# Side-chain replacements in an antibody against a DUF2293 protein

A phenylalanine on a short loop between helices marked the site, with an aspartate close by and more hydrophobic side chains on either side. The target was a DUF2293 domain-containing protein from Salinarimonadaceae, and the binder was an antibody Fv. Every structure and binding outcome described here was computed, not measured.

Target sequence: MADMATRKTGKAQRIRAAGAPAASAGGRRERLDEALDHLAPRLPRFEREAIIDHALDSPGLSTADPGNAAWLAMVAYIRHVFTDYDALLADGFDQDAARFFVIDEINDYLAEWGARRRVEGSE

Starting design: VH: QVQLVQSGAEVKKPGASVKVSCKAFGYTSTRYYIHWVRQAPGQGLEWVGWISFLSGKTNYAQKFQGRVTMTRDTSISTAYMELSRLRSDDTAVYYCARGLGKRRLITIWGQGTMVTVSS VL: DIQMTQSPSSVSASVGDRVTIACRASESIIYFLNWYQQRPGKAPQLLIYAASLLRSGVPSRFSGSGSGTDFTLTINSLQPEDFATYYCQQTYSSSATFGGGTKLEIK

Modelled complex:
Amino acid sequence: MADMATRKTGKAQRIRAAGAPAASAGGRRERLDEALDHLAPRLPRFEREAIIDHALDSPGLSTADPGNAAWLAMVAYIRHVFTDYDALLADGFDQDAARFFVIDEINDYLAEWGARRRVEGSE
Amino acid sequence: QVQLVQSGAEVKKPGASVKVSCKAFGYTSTRYYIHWVRQAPGQGLEWVGWISFLSGKTNYAQKFQGRVTMTRDTSISTAYMELSRLRSDDTAVYYCARGLGKRRLITIWGQGTMVTVSS
Amino acid sequence: DIQMTQSPSSVSASVGDRVTIACRASESIIYFLNWYQQRPGKAPQLLIYAASLLRSGVPSRFSGSGSGTDFTLTINSLQPEDFATYYCQQTYSSSATFGGGTKLEIK
């Protein structure tokens, strides 16, 4: 029992009970990747790597809980890359309107990628 | 920023065809739709159809099936609507309009092209 | 194609009045309905989307309601600049059909 737990924790450590500061950028990439496996099992590799990079590079996401950061980064990636969100803003719509108009498209991609969770209204 | 500029007014005889152009400026993507909407003098708006600028796929209002053809040329960012076998009740201003998203929301309108069909 | 029927075709009202414009769809469009304002000689401008949501910058005296087949545009406390023609449009189907319009004349 303890033997397997001890070997796993040799890399991320026991100084405190699973302390949050033990995570490095390399460790955070792995946790984001694991989160995306759960959130969107059929997420293609190219998009997965771009989403992880966004989550690591964004100031608001780089320090957030990895599960939340992965979700928000994936939704933001779809919105900016696969929808007309930025075009709607350029055509004079505000963020709330632009987000509303692209919700269905975002959810279509999420469904295709195997996600069960959906974007609603304000996300 | 972005705008749509249409070709000039046309006068046609019954039985002829007309082809109206709509050139997009300020667009960096081909990922949008162009709607065509007409308005007869003193009358309401009438949707004619749309074309996907990316794929060239079209969807025409049932009333215009068989008389309208929509095309586009991505190399010059221009969409076209051709209406054949014109009759006097085709006299209208013809607008192109940019459509975005899954619901093809109309966001930007061209200035309109007056087409007059008279003997 | 989904048919959109607007009523009345025109209305004459005074500044300060409440005006109500109706739009009916030939089949349910849920809430996929837009309202446009068209001033003489201009292209239409979007006022309301999703039946009830005001576009940014549209005065709060404008409101939309309804779902399914029956929809209403209401202008409270009519202002001189509201002189225009108003159109509904469905966005439920792949077509983008408009209502016949309602011309609002200020007495």

Numbering ran sequentially along each chain, not by an antibody scheme. In the starting model, heavy CDR-H3 reached from target Asp84, Leu88 and Asp91 to the loop residue Phe93 and on to Phe101. The light chain lay against target Phe93, Ala97, Phe100 and Phe101. This design served as the first lead.

## Round 1: light p.Tyr49Arg/p.Arg55Lys

Light p.Tyr49Arg/p.Arg55Lys sharply reduced predicted binding and was discarded. Light Tyr49, a framework residue, had rested against target Ala97, Phe100 and Phe101, and light Arg55 in CDR-L2 against target Phe93. The variant could not be placed reliably on the target. A charge probably suited that hydrophobic patch less than a ring did, though neither replacement was tested alone.

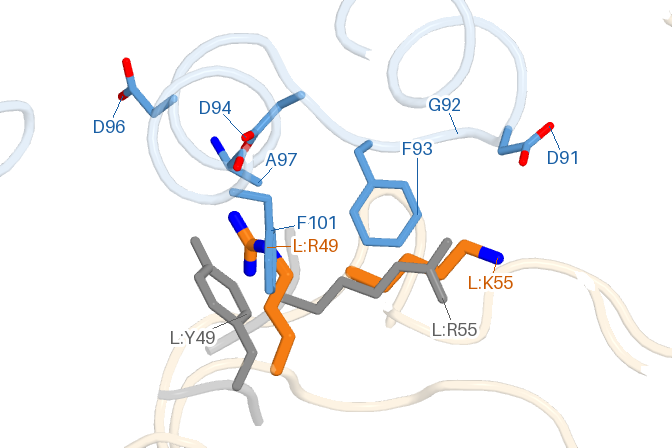
Light p.Tyr49Arg/p.Arg55Lys near target Phe93, Ala97 and Phe101, with old side chains in gray, new ones in orange and target residues in blue. In every panel, a dashed line is a polar contact in that particular model; only those that persist from model to model count as bonds in the text.

## Round 2: heavy p.Thr107Arg / light p.Leu53Lys

The calculation strongly disfavored heavy p.Thr107Arg / light p.Leu53Lys. Heavy Thr107 had hydrogen-bonded to target Asp91 and touched target Phe93, while light Leu53 had met target Phe100. No dependable binding mode remained. Although arginine can pair with aspartate, it may have been too long here, and the lysine may have cost a hydrophobic contact.

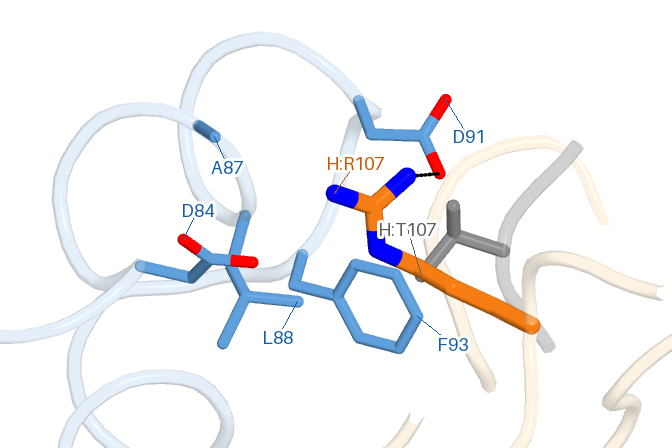
Heavy p.Thr107Arg beside target Leu88, Asp91 and Phe93.

## Round 3: heavy p.Gly101Phe

With heavy p.Gly101Phe, the antibody was far less likely to bind, by the model. The backbone of heavy Gly101 in CDR-H3 had formed a hydrogen bond with target Asp84, and the variant had no convincing placement. That close approach may have depended on glycine's small size or backbone freedom.

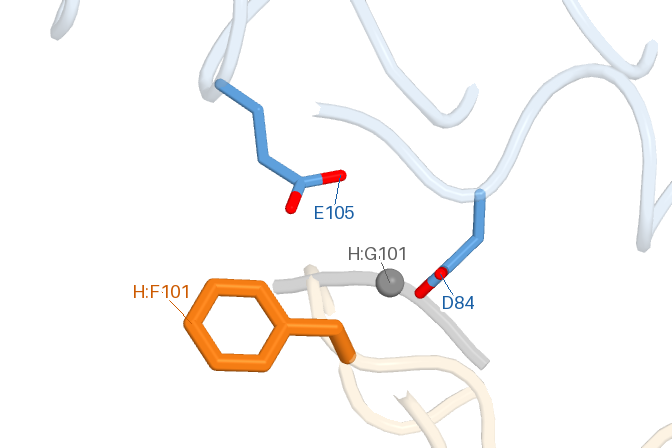
Heavy p.Gly101Phe laid onto the earlier design's pose, near target Asp84 and Glu105.

## Round 4: heavy p.Arg103Tyr

Heavy p.Arg103Tyr improved predicted binding, and the variant became the current lead. Heavy Arg103 in CDR-H3 had formed a salt bridge with target Asp104, whereas the tyrosine made no lasting contact. Its neighbor, heavy Arg104, took over that bridge and settled against target Phe101.

Heavy Arg31 gained a hydrogen bond to the backbone of target Val81 but lost its salt bridges to target Asp84 and Glu105, and heavy Ile108 eased away from target Asp91. The benefit therefore seemed indirect, perhaps arising from a rearranged loop.

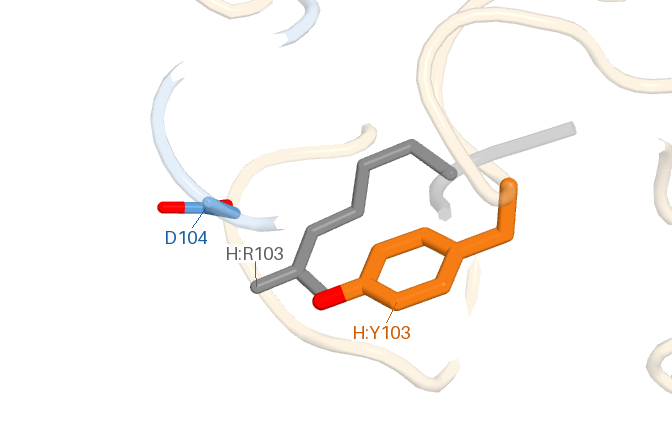
Heavy p.Arg103Tyr with target Asp104.

## Round 5: heavy p.Gly101Ser / light p.Ser93Gly

Heavy p.Gly101Ser / light p.Ser93Gly was computed to be highly unfavorable against the current lead. Heavy Gly101 had bonded to target Asp84, while light Ser93 in CDR-L3 had no persistent contact. The complex became uncertain. The heavy replacement was the likelier cause, suggesting that even a small side chain fitted poorly there.

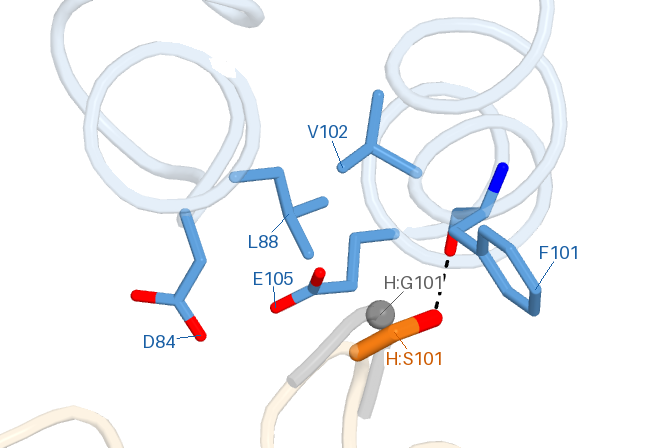
Heavy p.Gly101Ser among target Asp84, Leu88, Phe101 and Glu105.

## Round 6: heavy p.Lys102Asn / light p.Arg55His

Heavy p.Lys102Asn / light p.Arg55His was favored by the calculation, and both replacements joined the current lead. Heavy Lys102 had leaned on target Glu105 and formed a salt bridge with target Asp108; the asparagine only grazed target Asp84, Phe101, Asp104 and Glu105. By this stage light Arg55 had both a salt bridge to target Asp91 and a hydrogen bond to its backbone. Histidine gave up the bridge but kept the hydrogen bond and the contact with target Phe93.

Heavy Leu105 also gained contact with target Leu88. Closer hydrophobic packing may have outweighed the lost charge pairs, but the gain could not be assigned to either replacement.

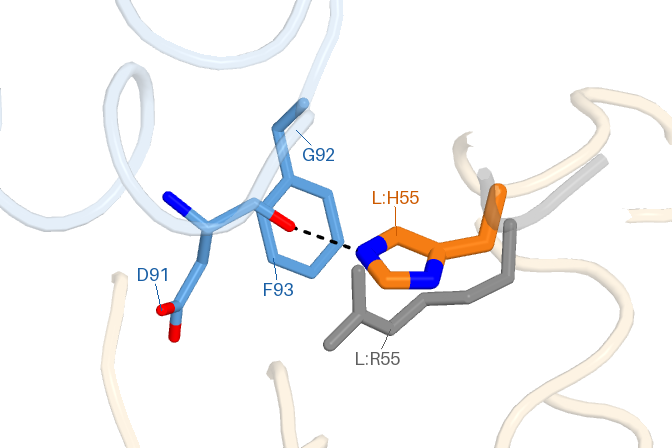
Light p.Arg55His beside target Asp91, Gly92 and Phe93.

## Round 7: heavy p.Leu100Phe

After heavy p.Leu100Phe, predicted binding was greatly reduced. Heavy Leu100 in CDR-H3 had nestled against target Asp84, Ala87 and Leu88 on one face of a helix. With phenylalanine, the model found no trustworthy arrangement. Hydrophobicity alone was apparently insufficient, and the rigid ring may have been too bulky.

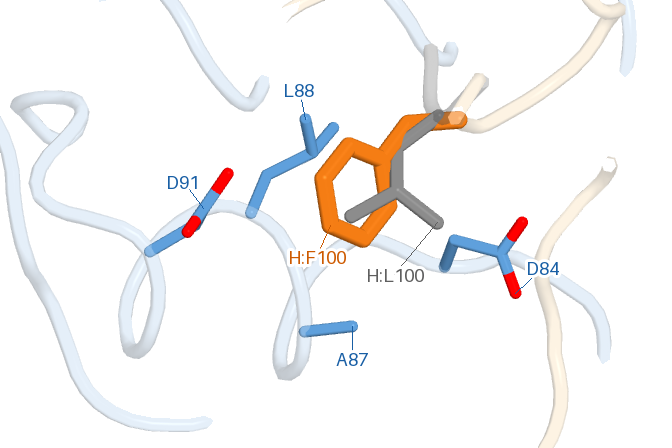
Heavy p.Leu100Phe with target Asp84, Ala87 and Leu88.

## Round 8: heavy p.Gly101Pro / light p.Ser93Gly

Heavy p.Gly101Pro / light p.Ser93Gly left the design much less likely to bind, by the model. Of the original pair, only heavy Gly101 had steadily engaged the target, at Asp84, and the variant's position was unresolved. Proline lacks an amide hydrogen and restricts the backbone, either of which could have disrupted that bond. A contribution from the light replacement remained possible.

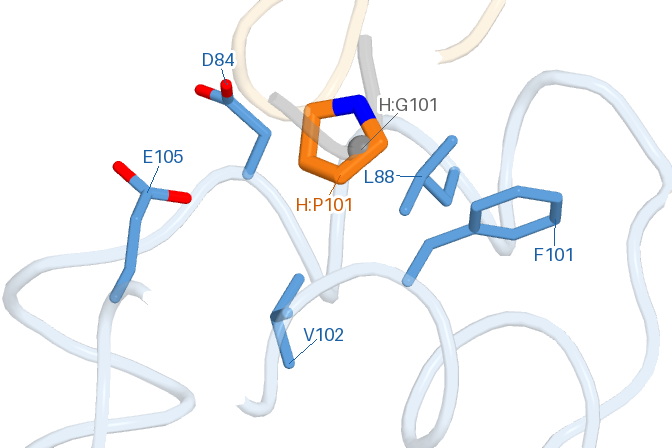
Heavy p.Gly101Pro near target Asp84, Leu88, Phe101 and Glu105.

## Round 9: light p.Tyr31Trp/p.Tyr49Ile

Light p.Tyr31Trp/p.Tyr49Ile was heavily disfavored by the calculation. In the current lead, light Tyr31 in CDR-L1 touched target Phe100, and light Tyr49 covered target Phe93, Ala97 and Phe101. No reliable complex emerged. Isoleucine may have lacked the broad face needed to span that patch, or tryptophan may have crowded its edge.

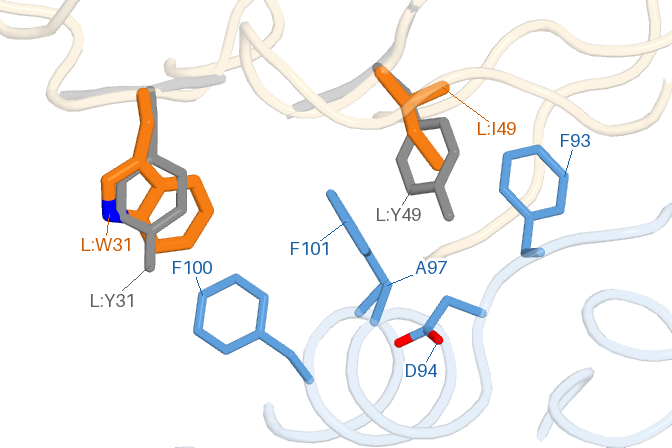
Light p.Tyr31Trp/p.Tyr49Ile laid onto the earlier design's pose, with target Phe93, Ala97, Phe100 and Phe101.

## Round 10: heavy p.Leu100Thr

Heavy p.Leu100Thr was computed to be very unfavorable. The leucine's contacts with target Asp84, Ala87 and Leu88 gave way to an ill-defined interface. Threonine, shorter and more polar, probably covered too little of the helix. Together with the phenylalanine result, this suggested a need for leucine's particular size and shape.

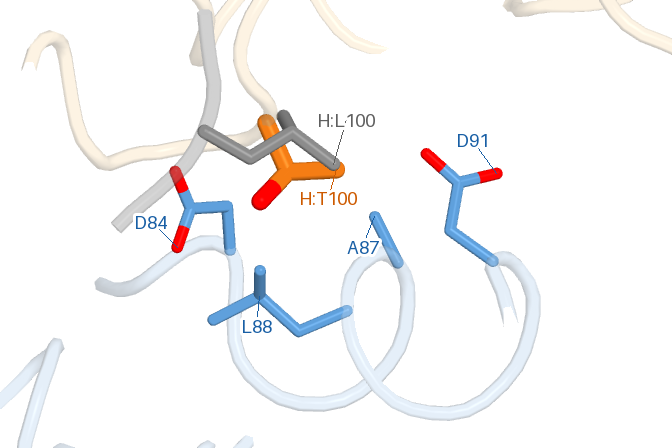
Heavy p.Leu100Thr laid onto the earlier design's pose, beside target Asp84, Ala87 and Leu88.

## Round 11: heavy p.Leu105Ser

Heavy p.Leu105Ser reduced predicted binding by a wide margin. Heavy Leu105 in CDR-H3 had sat among target Leu88, Phe93 and Phe101, linking the loop and its flanking helices. The serine variant could not be docked with confidence. A small hydroxyl side chain presumably left this hydrophobic center unfilled.

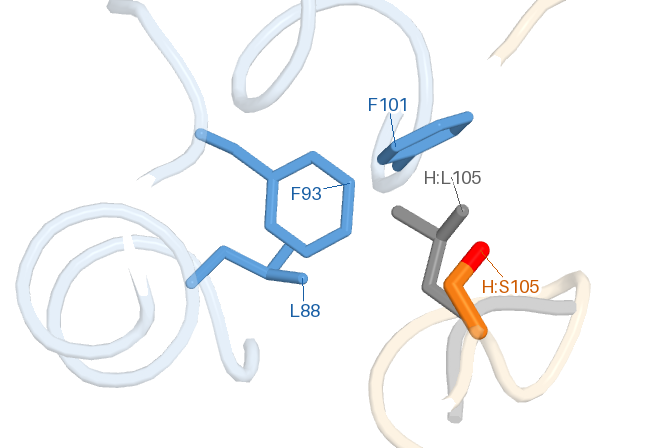
Heavy p.Leu105Ser among target Leu88, Phe93 and Phe101.

## Round 12: heavy p.Leu100Arg / light p.Tyr49His

With heavy p.Leu100Arg / light p.Tyr49His, binding was far less likely, by the model. Heavy Leu100 had covered target Asp84, Ala87 and Leu88, and light Tyr49 had covered target Phe93, Ala97 and Phe101. No credible interface took the place of those contacts. Both replacements put more polar groups against largely nonpolar surfaces, so either could have been responsible.

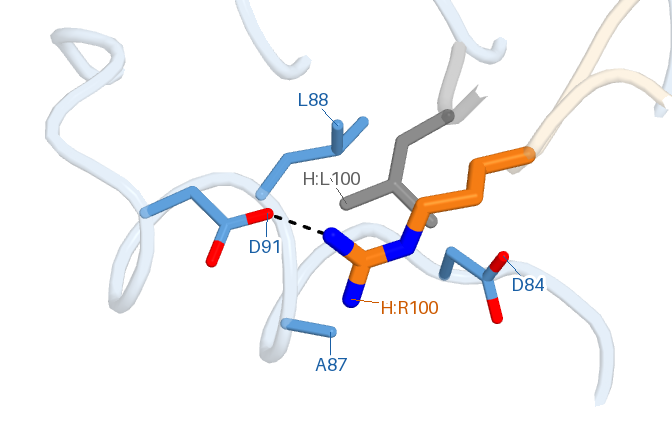
Heavy p.Leu100Arg near target Asp84, Ala87, Leu88 and Asp91.

## Round 13: heavy p.Leu100Pro / light p.Ser95Thr

Heavy p.Leu100Pro / light p.Ser95Thr was strongly disfavored by the calculation, which gave no settled placement. Light Ser95 in CDR-L3 had made no regular target contact. Suspicion therefore fell on the proline, which could have both bent CDR-H3 and removed the leucine's packing against target Asp84, Ala87 and Leu88.

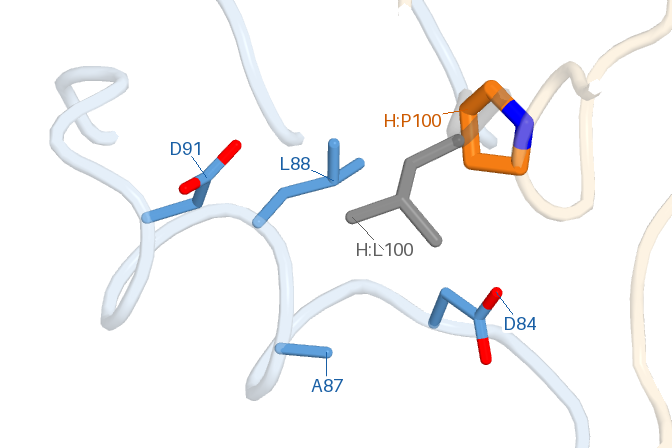
Heavy p.Leu100Pro beside target Asp84, Ala87 and Leu88.

## Round 14: heavy p.Ile108Leu

Heavy p.Ile108Leu left predicted binding essentially unchanged, and the current lead kept its isoleucine. Heavy Ile108, at the end of CDR-H3, had only brushed target Asp91, and the leucine made no consistent contact. Exchanging similar side chains at the rim apparently mattered little.

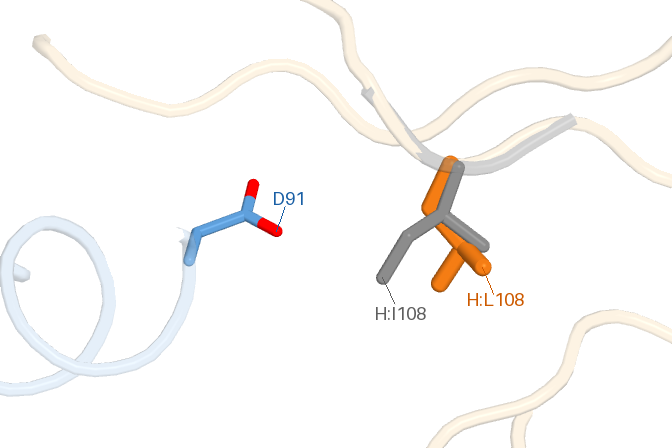
Heavy p.Ile108Leu with target Asp91.

## Round 15: heavy p.Gly101Ser / light p.Ser52Arg

For heavy p.Gly101Ser / light p.Ser52Arg, predicted binding was severely reduced. Light Ser52 in CDR-L2 had no stable target contact, whereas heavy Gly101 had bonded to target Asp84. The variant's orientation was uncertain. The same heavy replacement had now fared badly with different partners, strengthening the inference that the glycine mattered.

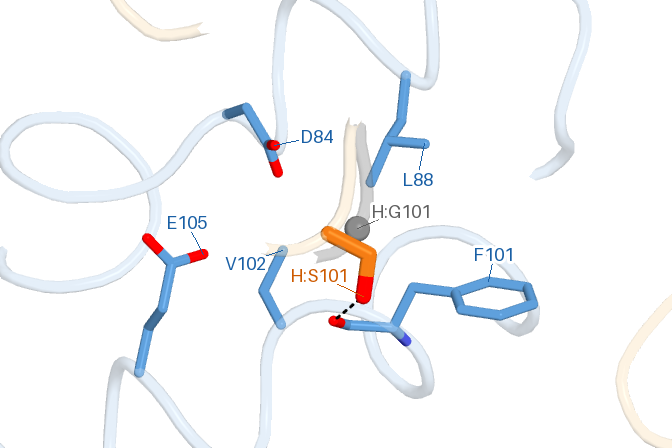
Heavy p.Gly101Ser near target Asp84, Leu88, Phe101 and Glu105.

## Round 16: light p.His55Ala/p.Ser56His

Light p.His55Ala/p.Ser56His was computed to be markedly unfavorable. Alanine lost the hydrogen bond from light His55 to the backbone of target Asp91, along with the packing against target Phe93. Light His56 touched target Gly92, as the serine had.

Elsewhere, heavy Leu105 lost target Leu88, and light Phe32 and Ala50 lost target Phe101. Removing light His55 may have loosened the wider interface, although its effect was not isolated.

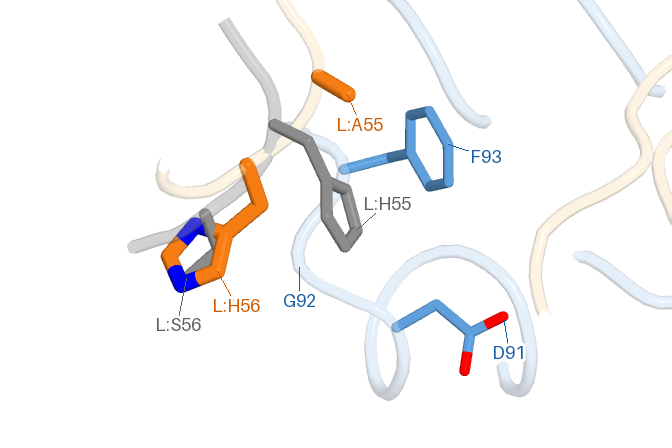
Light p.His55Ala/p.Ser56His beside target Asp91, Gly92 and Phe93.

## Round 17: heavy p.Thr107Ile

Heavy p.Thr107Ile made the antibody much less likely to bind, by the model. Heavy Thr107 had hydrogen-bonded to target Asp91 while resting on target Phe93, and the variant had no well-defined bound position. Isoleucine kept the branching but added bulk and removed the hydroxyl. A compact hydrogen-bond donor seemed preferred, consistent with the earlier arginine variant.

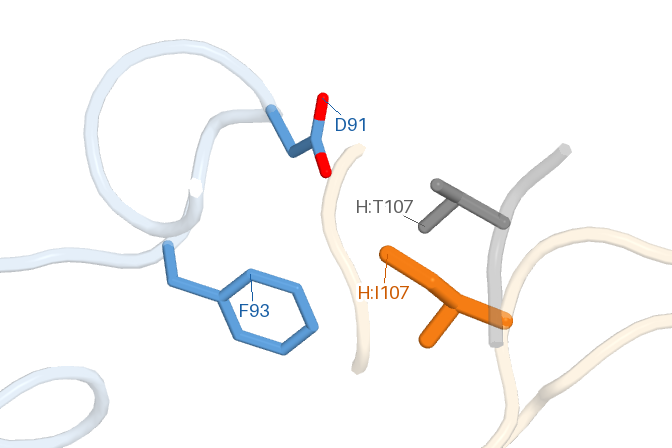
Heavy p.Thr107Ile with target Asp91 and Phe93.

## The resulting design

The best design carried heavy p.Arg103Tyr/p.Lys102Asn and light p.Arg55His, from rounds 4 and 6. Its predicted binding was greatly improved over the start, and its interface was modelled with moderate confidence.

Final sequence: VH: QVQLVQSGAEVKKPGASVKVSCKAFGYTSTRYYIHWVRQAPGQGLEWVGWISFLSGKTNYAQKFQGRVTMTRDTSISTAYMELSRLRSDDTAVYYCARGLGNYRLITIWGQGTMVTVSS VL: DIQMTQSPSSVSASVGDRVTIACRASESIIYFLNWYQQRPGKAPQLLIYAASLLHSGVPSRFSGSGSGTDFTLTINSLQPEDFATYYCQQTYSSSATFGGGTKLEIK

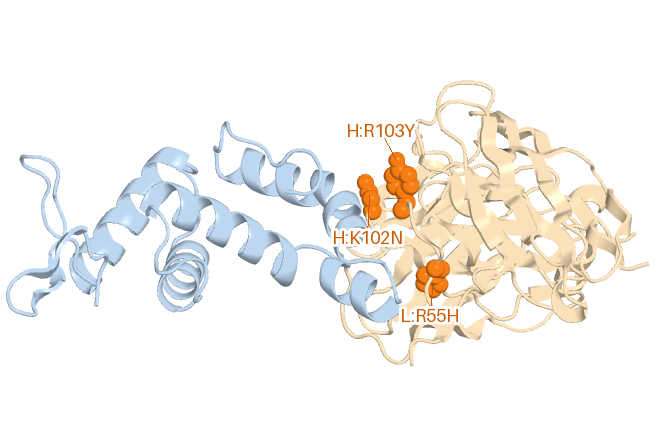
The whole final complex, with the target in pale blue, the binder in pale orange and side chains that differ from the start as orange spheres.

## What this target wanted from a binder

The predictions favored closely fitted hydrophobic side chains: heavy Leu100 against target Ala87 and Leu88, and heavy Leu105 among target Leu88, Phe93 and Phe101. Light Tyr31, Phe32 and Tyr49 added aromatic cover over the target's phenylalanines, although none was tested alone.

Around that core, the calculation favored glycine at heavy 101 for a backbone bond to target Asp84, and threonine at heavy 107 for a hydrogen bond to target Asp91. Light position 55 appeared to need a side chain such as histidine that reached both target Phe93 and the backbone of target Asp91. Heavy Arg98 paired with target Asp91, and heavy Arg31 bonded to target Tyr109 and the backbone of target Phe82, but neither was varied.

Salt bridges from heavy positions 102 and 103 seemed dispensable despite the acidic surface. The predictions argued against any side chain at heavy 101, a different size or shape at heavy 100, a small polar residue at heavy 105, and bulk in place of the hydroxyl at heavy 107. More tentatively, they also argued against replacing light Tyr49 or trimming light His55.